# What makes a 63-residue minibinder better against a bacterial Ap4A hydrolase?

Target, bis(5'-nucleosyl)-tetraphosphatase [asymmetrical] from a Spirochaetales bacterium: MLETHSYGAVLYRKAGGHILFLLLKHANGGHWSLAKGHPEGSETEEQTALREILEETGLRVKLKKKFREEITYSPYSGVQKRVVFFLAKTKKKKVWLQEKEILNSAWLELEDALKLISHSDVSEVLQKAADYLSSKRTPAPANP
Starting binder: NNGEIIEEEYYYELEGYKFRLIRVKGKWFIVDEKGKRWLPLNFKMKHIWEHLYDLIAVLRQLQ

Modelled complex:
Amino acid sequence: MLETHSYGAVLYRKAGGHILFLLLKHANGGHWSLAKGHPEGSETEEQTALREILEETGLRVKLKKKFREEITYSPYSGVQKRVVFFLAKTKKKKVWLQEKEILNSAWLELEDALKLISHSDVSEVLQKAADYLSSKRTPAPANP
Amino acid sequence: NNGEIIEEEYYYELEGYKFRLIRVKGKWFIVDEKGKRWLPLNFKMKHIWEHLYDLIAVLRQLQ
């Protein structure tokens, strides 16, 4: 059994009372997903996530310690892929995309972000991040 | 080949790697440059580049 690992994060910002999530369009076929990448050397999960976020988007962030979501799937027979996503807030709207790796980016509300993500496991992580962020607010609806 | 029928065959190149995508007995395989057949689980043609990228990540680990 071959095993690969990737680490990244759901990145969000607040704008006008809305939560916007960052999606990246990856060069390797133009799919939209979250920032992530493979560990280098003896990096921890968090070190990998922070380095990949910086490389792919230019953002320096702090990871939320209480949010860690893991997905595991088999992309090929005899291969297991494990991806861990953390959560991080940024106040910065502008990102600097890694040339050759990231084609484009978008800040999107949850509903629109879910429409772009091609993998249901990644969509579930994004939904869980949104749920986590909602649970930190006043329970009453902000706007009906 | 050992009498095997290749039903469909496509060629791809990504990040310096060359691949053959073949269909044999209704199953899709991606064949790397060393001739190893990789069986993608939940294969979808519209995600071919994503499948290839995932395979490249595996191949780089094997180097």
């Amino acid at each position: 059994m071959l095993e690969t690992h990737s680490y990244g994060a759901v990145l969000y910002r607040k704008a006008g009372g809305h939560i916007l999530f960052l999606l990246l369009k990856h060069a390797n076929g133009g799919h939209w997903s979250l920032a992530k990448g493979h560990p280098e050397g003896s990096e921890t999960e968090e070190q990998t996530a922070l380095r990949e976020i910086l490389e792919e988007t230019g953002l320096r962030v702090k990871l939320k310690k209480k949010f860690r979501e893991e997905i595991t799937y088999s992309p090929y027979s005899g291969v297991q892929k494990r991806v861990v996503f953390f959560l991080a807030k940024t106040k910065k709207k502008k990102v600097w995309l890694q040339e050759k790796e990231i084609l484009n980016s978008a800040w999107l509300e949850l509903e629109d972000a879910l429409k772009l993500i091609s993998h249901s496991d990644v969509s579930e992580v994004l939904q869980k991040a949104a749920d986590y962020l909602s649970s930190k607010r006043t329970p009453a609806p902000a706007n009906p | 080949n050992n009498g095997e029928i290749i039903e469909e065959e496509y060629y791809y190149e990504l990040e310096g790697y060359k691949f053959r995508l073949i269909r044999v007995k209704g199953k899709w395989f991606i064949v790397d440059e060393k001739g190893k057949r990789w069986l993608p689980l939940n294969f979808k043609m519209k995600h071919i580049w994503e499948h290839l990228y995932d395979l490249i990540a595996v191949l780089r680990q094997l180097q």

The target belongs to an enzyme family that breaks down the dinucleotide Ap4A. The structures and the binding outcomes below are all computed, not measured, and any of them could be wrong.

The site on the target combines strand residues (L2, E3, T4, G30, H31, Y73, V79, K81) with loop residues (A27, N28, G29, K36, H38, S74, P75, Y76, S77, E101, S118, H119). Y76 offers a broad aromatic face, L2 and V79 are greasy, and K36 and K81 are positively charged.

The starting binder meets it with strand 4, the loop after it, and helix 1. W38 lies against the target's L2, Y76 and V79, while L41 nestles among S74, Y76 and S77. On the helix, D54 forms a salt bridge with K81, and Q61 reaches the backbone of E3. Each mutant below carries three swaps, made on the working design, meaning the best one so far.

## W38→E, P40→I, V58→G

Against the working design, W38→E, P40→I and V58→G together are predicted to leave a much poorer binder. W38, on strand 4, covers the target's L2, Y76 and V79; P40 in the next loop touches Y76; V58 on the helix sits against T4 and V79. With the swaps, the prediction no longer settles on a placement, so the new side chains have no contacts to read. A likely factor is E38, which puts a charge where a large aromatic met greasy residues. The starting binder remains the working design.

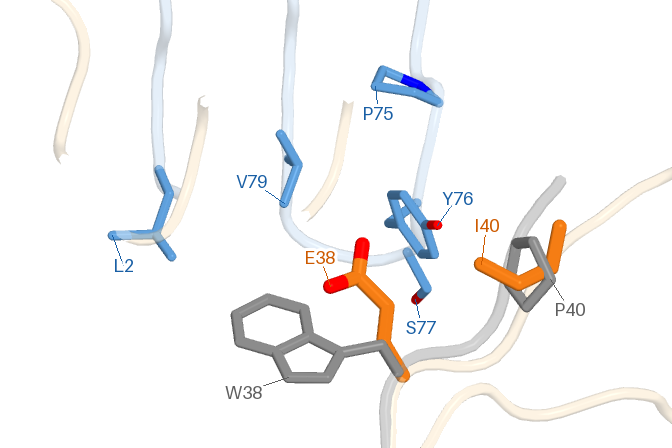
Close-up of W38→E and P40→I laid onto the earlier pose, with the old side chains in gray, the new ones in orange and the target's L2, P75, Y76, S77 and V79 in blue. In every panel, a dashed line is a polar contact in that particular model; the text counts only contacts that most of the models share.

## L41→A, E50→T, L55→I

The interface with the target after L41→A, E50→T and L55→I is predicted to be far less stable. In the loop, L41 fills a spot by the target's S74, Y76 and S77, and its backbone pairs with that of P75. On the helix, E50 hydrogen-bonds to H119 and L55 rests on Y76. No reliable docked arrangement emerges for the mutant. Alanine is much smaller than leucine, so lost contact at 41 may contribute, but the three swaps can't be separated. None is kept.

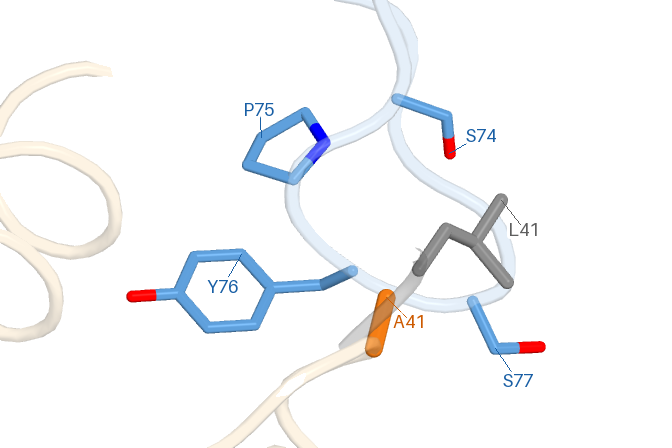
Close-up of L41→A beside the target's S74, P75, Y76 and S77.

## K46→E, W49→Y, A57→V

With the working design as the comparison, the predicted binding outcome for K46→E, W49→Y and A57→V is a wash. All three sit on helix 1. K46 has no steady partner, whereas E46 meets the target's G29 and H31. W49 leaves G29 and Y49 touches N28 instead. V57 keeps A57's contact with H38 and adds T4. Elsewhere, E50 gains a salt bridge with K36, but W38 loses L2 and V79, and L39 loses its backbone pairing with S77. These gains and losses plausibly cancel. The working design stays as it was.

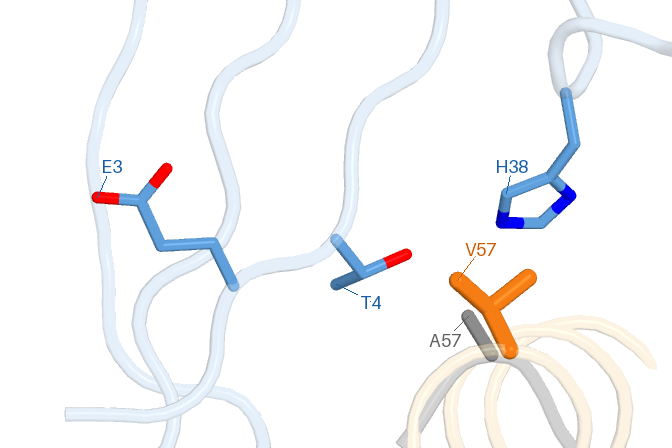
Close-up of A57→V, with the old binder laid onto the new pose, near the target's E3, T4 and H38.

## L39→E, P40→I, H51→N

Given L39→E, P40→I and H51→N, the predicted binding of this binder to the target rises sharply. E39, on strand 4, keeps the backbone pairing with the target's S77 but gives up leucine's side-chain contact there. I40 still touches Y76, and N51 on the helix keeps its backbone hydrogen bond to Y76. Nearby, K46's backbone now bonds to H31, H47 reaches H31, and E50 gains a salt bridge with K36; D54 loses P75. Glutamate may simply suit the polar neighborhood of S77 better than leucine, though the credit is shared. All three swaps carry forward.

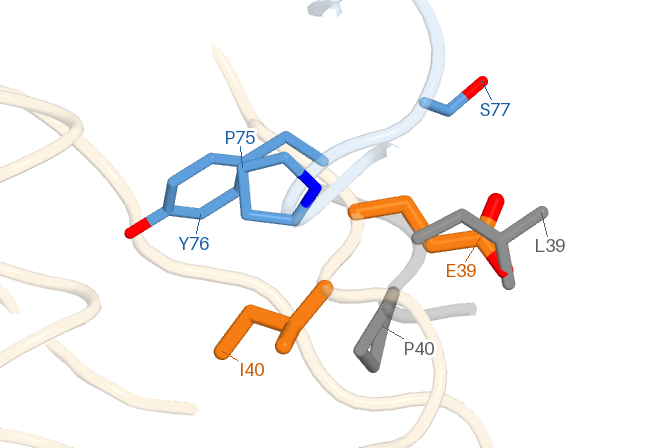
Close-up of L39→E and P40→I beside the target's P75, Y76 and S77.

## L41→F, E50→N, L52→K

Against the working design, L41→F, E50→N and L52→K are predicted to leave a much poorer binder. L41 holds the same loop contacts as before. E50 now has salt bridges with the target's K36 and K81 plus a hydrogen bond to H31, while L52 only grazes Y76. The mutant's placement can't be trusted. One plausible cost is at 50, where asparagine is neutral and can't replace the salt bridges. The swaps are dropped.

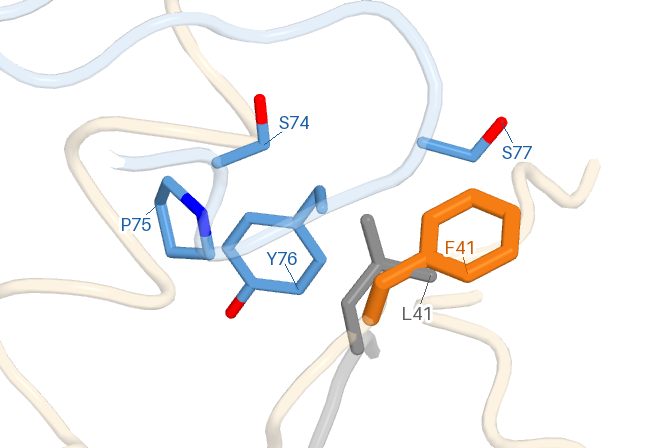
Close-up of L41→F, laid onto the earlier pose, with the target's S74, P75, Y76 and S77.

## W38→D, E50→F, Q61→N

The interface after W38→D, E50→F and Q61→N is predicted to be far less stable. W38 covers the target's L2, Y76 and V79, E50 is bonded to K36, K81 and H31, and the side chain of Q61, near the end of the helix, hydrogen-bonds to the backbone of E3. The mutant shows no dependable arrangement to compare. Two of the swaps invert the local chemistry, with a charge replacing an aromatic at 38 and an aromatic replacing a charge at 50, and either could plausibly hurt. The working design is unchanged.

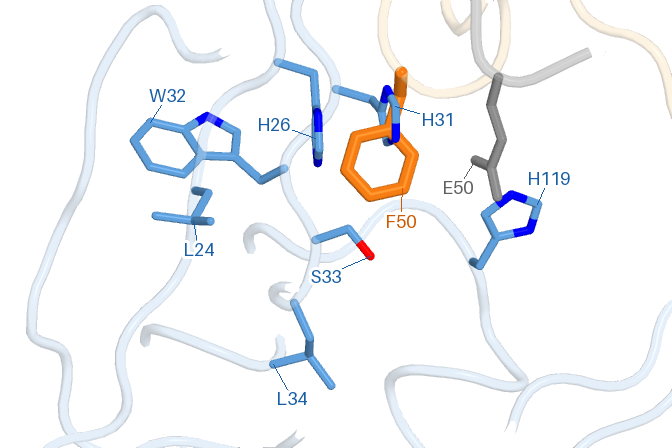
Close-up of E50→F, laid onto the earlier pose, with the target's L24, H26, H31, W32, S33, L34 and H119.

## A57→L, V58→L, L62→H

The predicted binding outcome for A57→L, V58→L and L62→H, compared with the working design, is a large loss. These positions share the later part of helix 1: A57 lies against the target's H38, V58 against L2, T4 and V79, and L62 against L2. After the swaps, the helix has no settled position on the target. Extra bulk at 57 and 58 may not fit against this surface, and H62 is more polar than the leucine that met L2. Nothing carries forward.

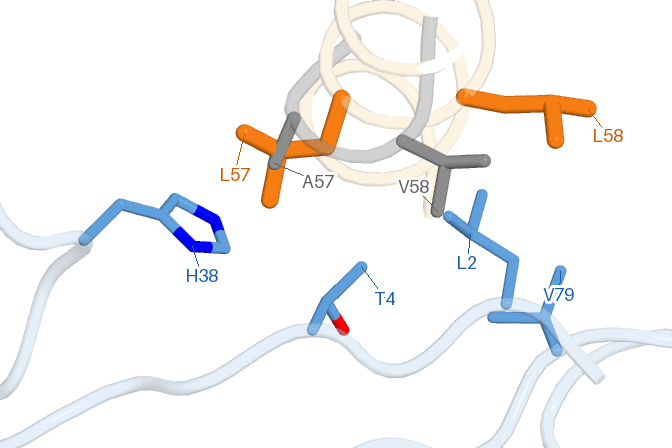
Close-up of V58→L and A57→L near the target's L2, T4, H38 and V79.

## E39→N, L41→S, L55→M

Given E39→N, L41→S and L55→M, predicted binding drops steeply, even though the docked arrangement survives. N39 keeps the backbone pairing with the target's S77 and adds a hydrogen bond to it. S41 keeps its pairing with P75 and its side chain bonds to the backbone of S74, but it no longer touches Y76 or S77. M55 still rests on Y76, and I48 picks up N28. The visible loss is leucine's greasy contact at 41, a plausible but unproven reason for so large a drop. The working design keeps E39, L41 and L55.

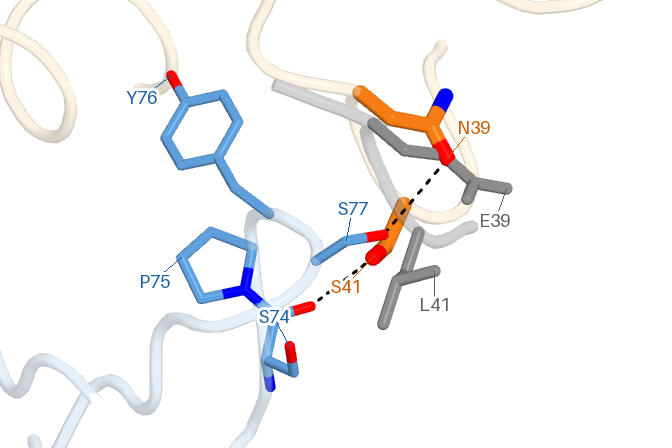
Close-up of L41→S and E39→N beside the target's S74, P75, Y76 and S77.

## I40→F, E50→Q, A57→V

Against the working design, I40→F, E50→Q and A57→V are predicted to leave a much poorer binder. I40 touches the target's Y76, E50 bridges K36 and K81, and A57 sits against H38. The mutant has no clear placement. Glutamine is close to glutamate in size but has no charge, so the lost salt bridges are a reasonable suspect. V57 was tolerated in an earlier mutant with different partners, so it is harder to blame. All three swaps are set aside.

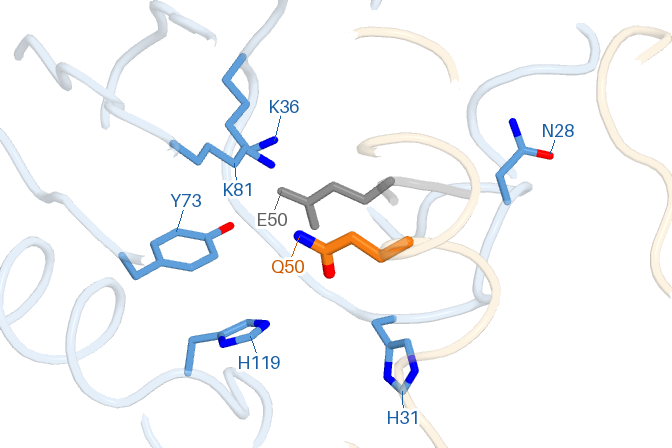
Close-up of E50→Q with the target's N28, H31, K36, Y73, K81 and H119.

## L41→F, N51→V, L62→M

The interface with the target after L41→F, N51→V and L62→M is predicted to be far less stable. L41 fills the spot around S74, Y76 and S77, N51 uses its backbone to bond Y76, and L62 meets L2. No firm pose comes out for the mutant. Phenylalanine is larger and more rigid than leucine, so it may not fit the space L41 uses, but the other two swaps could matter as well. The working design stands.

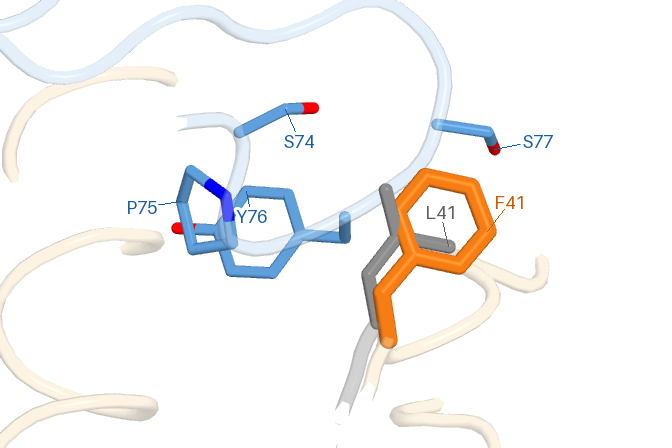
Close-up of L41→F with the target's S74, P75, Y76 and S77.

## I40→A, L41→W, V58→M

The predicted outcome for I40→A, L41→W and V58→M, measured against the working design, is a heavy loss. I40 and L41 sit side by side in the loop, both touching the target's Y76, and V58 reaches L2, T4 and V79 from the helix. The mutant's position on the target is unresolved. The swaps shrink one loop residue and greatly enlarge its neighbor, which plausibly upsets the fit around Y76. None is retained.

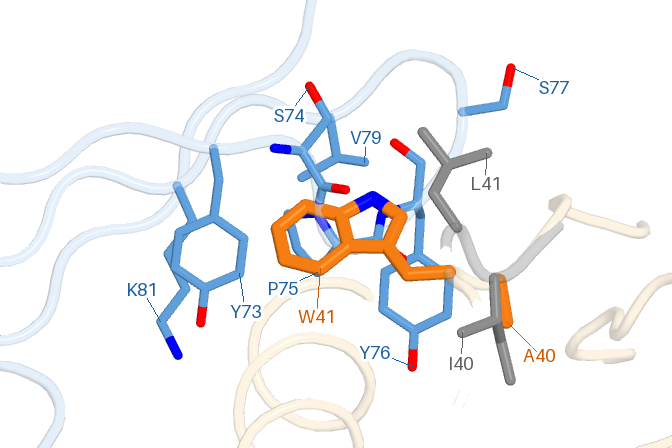
Close-up of L41→W and I40→A, laid onto the earlier pose, with the target's Y73, S74, P75, Y76, S77, V79 and K81.

## I40→V, N51→S, Q61→V

Given I40→V, N51→S and Q61→V, the predicted binding of this binder drops, plainly but not drastically. V40 still touches the target's Y76, and S51 keeps the backbone hydrogen bond to Y76. The visible change is at 61, where glutamine's side chain bonds to the backbone of E3 and valine finds no steady partner. Valine's side chain can't hydrogen-bond, so that loss may explain part of the drop. I40, N51 and Q61 stay in the working design.

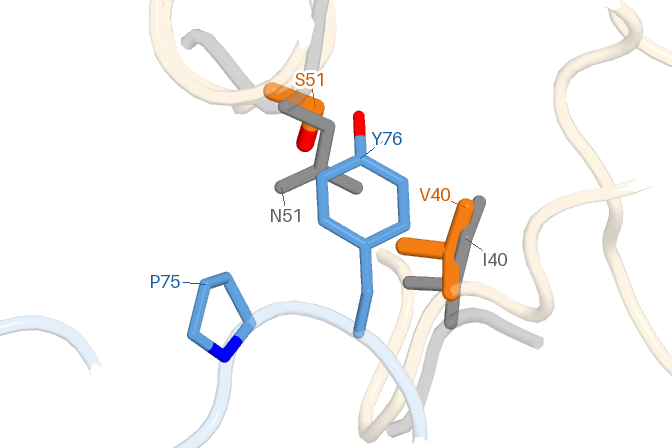
Close-up of I40→V and N51→S beside the target's P75 and Y76.

## I40→Y, D54→A, Q61→L

Against the working design, I40→Y, D54→A and Q61→L are predicted to leave a much poorer binder. D54, midway along the helix, has a salt bridge with the target's K81 and a hydrogen bond to H38. I40 touches Y76, and Q61 holds the backbone of E3. The mutant gives no pose worth reading. Alanine can form neither of D54's polar links, a likely cost, though the other swaps may add to it. The working design is unchanged.

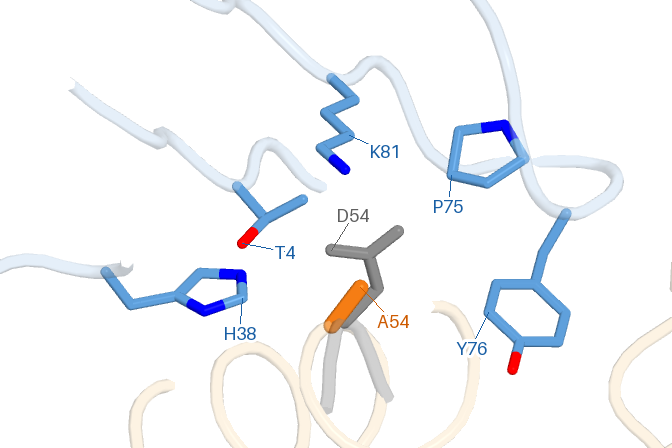
Close-up of D54→A, laid onto the earlier pose, with the target's T4, H38, P75, Y76 and K81.

## W38→V, W49→T, L55→I

The interface after W38→V, W49→T and L55→I is predicted to be far less stable. W38 spans the target's L2, Y76 and V79, W49 at the start of the binding helix meets N28, and L55 rests on Y76. How the mutant would sit is unclear. Both tryptophans give way to much smaller side chains, so lost contact area is a plausible reason, even with V38 still greasy. The swaps are discarded.

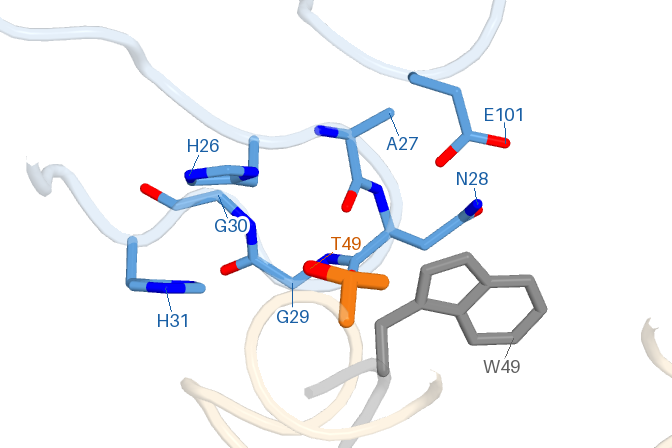
Close-up of W49→T, laid onto the earlier pose, with the target's H26, A27, N28, G29, G30, H31 and E101.

## K18→T, I30→T, H47→Y

The predicted binding outcome for K18→T, I30→T and H47→Y, with the working design as the comparison, is a clear gain. Position 18, on strand 2, has no steady contact before or after. On strand 3, T30 keeps isoleucine's contact with the target's Y76 and adds a hydrogen bond to it. Y47 still touches H31 but gives up H47's contacts with S118. N51 now also touches Y76, and D54 reaches T4 and P75. Threonine's hydroxyl offers polarity that isoleucine lacks, which may help here. All three swaps join the working design.

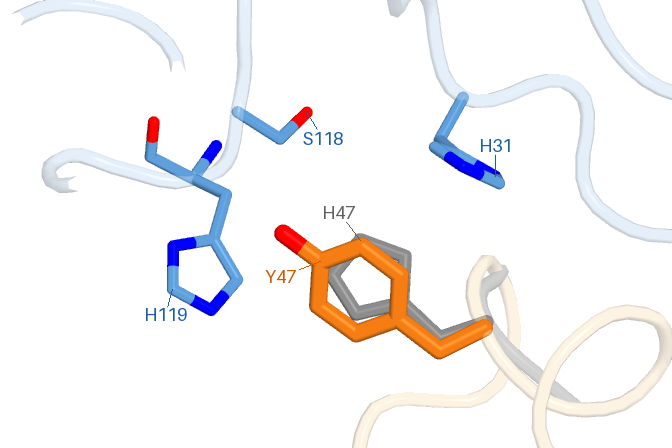
Close-up of H47→Y beside the target's H31, S118 and H119.

## L55→Q, A57→L, L62→I

Given L55→Q, A57→L and L62→I, predicted binding falls a long way. L55 lies on the target's Y76, A57 on H38 and L62 on L2, all from the same helix. The mutant has no trustworthy placement. Q55 swaps a greasy side chain for a polar one against an aromatic ring, and L57 adds bulk where alanine fits; either is a plausible problem. The working design keeps all three original residues.

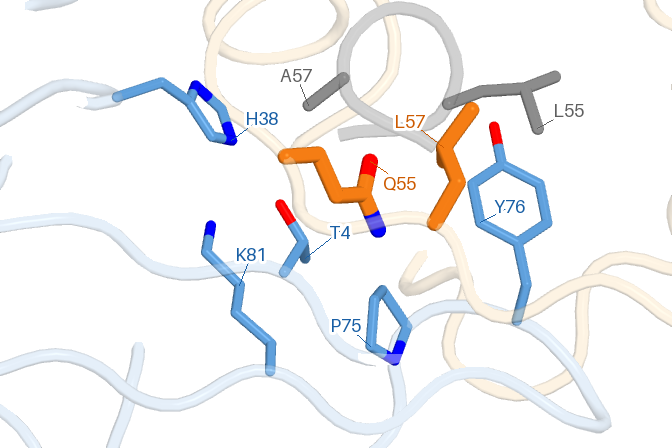
Close-up of A57→L and L55→Q, laid onto the earlier pose, with the target's T4, H38, P75, Y76 and K81.

## T30→V, F43→Y, Y47→H

Against the working design, T30→V, F43→Y and Y47→H are predicted to leave a poorer binder. V30 still touches the target's Y76 but loses threonine's hydrogen bond. Position 43, in the loop, has no steady contact either way. H47 restores the histidine and touches H31, S118 and H119, so contacts at 47 don't explain the drop. N51 loses its touch on Y76 and D54 its touch on T4. Valine is about threonine's size but can't hydrogen-bond, so the missing bond is a reasonable suspect. T30, F43 and Y47 stay.

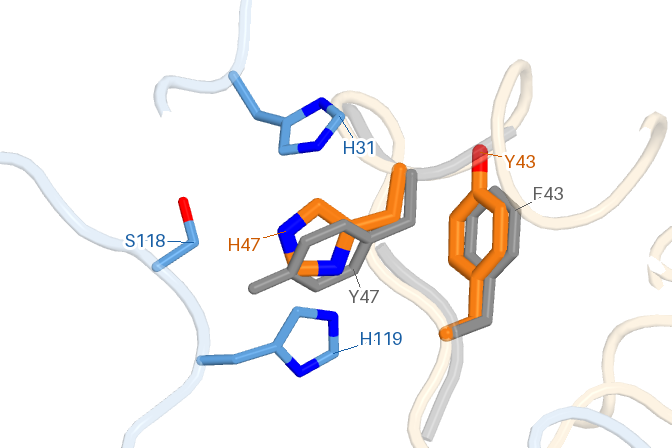
Close-up of Y47→H and F43→Y with the target's H31, S118 and H119.

## Y12→V, K46→L, L52→D

The interface with the target after Y12→V, K46→L and L52→D is predicted to be far less stable. Y12, on strand 1, has no steady contact with the target. K46, early in the helix, meets G29 and H31 and bonds H31 through its backbone, and L52 just brushes Y76. The mutant's pose is too uncertain to read. D52 brings a charge to a greasy position beside Y76, which may hurt, but the contacts don't single out a cause. Nothing is carried forward.

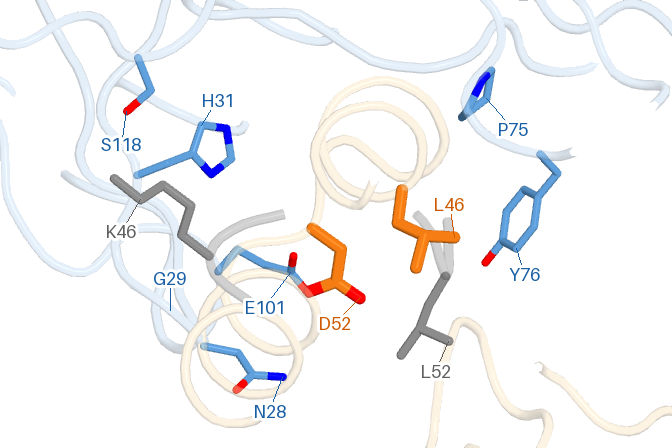
Close-up of K46→L and L52→D, laid onto the earlier pose, with the target's N28, G29, H31, P75, Y76, E101 and S118.

## Y11→L, F29→Y, K46→E

The predicted outcome for Y11→L, F29→Y and K46→E, set against the working design, is a clear gain. Positions 11 and 29, on strands 1 and 3, make no steady contact before or after, so the contacts can't say what they contribute. E46 keeps the touch on the target's H31, trades G29 for G30, and adds a backbone-to-backbone bond with H31. E50 also comes to rest on H31. A negative side chain may suit this histidine better than lysine did. All three swaps are kept.

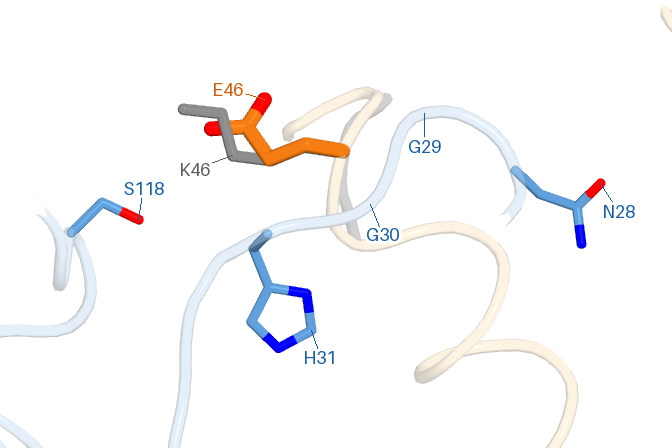
Close-up of K46→E beside the target's N28, G29, G30, H31 and S118.

## The final design

That last mutant is the best of the series, and it is predicted to bind far better than the starting binder. It carries Y11→L, K18→T, F29→Y, I30→T, L39→E, P40→I, K46→E, H47→Y and H51→N.

Final binder: NNGEIIEEEYLYELEGYTFRLIRVKGKWYTVDEKGKRWEILNFKMEYIWENLYDLIAVLRQLQ

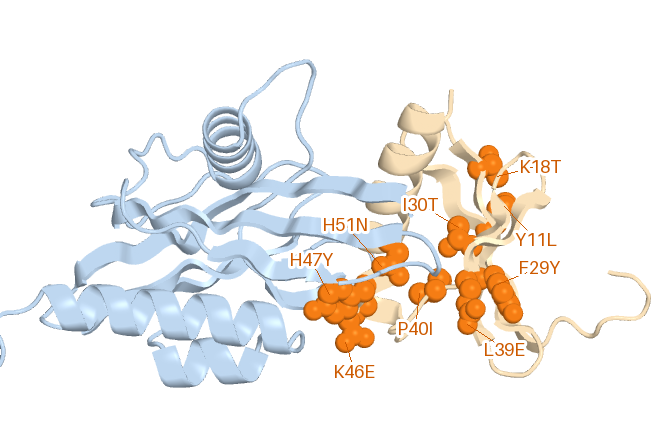
The whole final complex, with the target in pale blue, the binder in pale orange and the side chains that differ from the start as orange spheres.

## What this target wants from a binder

The predictions favor a greasy patch around the target's Y76, framed by well-placed charges. W38 spans L2, Y76 and V79, and every mutant replacing it, with E, D or V, falls far behind. L41 looks just as demanding: A, S, F and W all appear in large losses, so both smaller and larger side chains are doubtful. Position 40 does well with isoleucine; valine comes with a milder drop, and A, F and Y with large ones. Leucine is the safe choice at 55. Since swaps always came in threes, these are patterns rather than isolated effects.

The charges face the target's lysines. E50 pairs with K36 and K81, and T, N, Q and F there all accompany large losses. D54 pairs with K81, though only alanine was tested in its place. Q61 should keep a side chain that reaches the backbone of E3; N, V and L all come with losses.

Along the helix, A57 seems to want a small residue: leucine appears only in large losses, while valine gives one wash and one large loss. V58 and L62 are best left greasy and unchanged. An aromatic looks preferable at 49, where tyrosine came with a wash and threonine with a large loss.

At the polar edges, the predictions favor threonine at 30, where it can both touch Y76 and hydrogen-bond to it, and glutamate at 39 beside S77. Glutamate at 46, near H31, came with a wash in one background and a gain in another, so it is promising rather than settled. Above all, avoid charges in the greasy patch and neutral replacements opposite the lysines.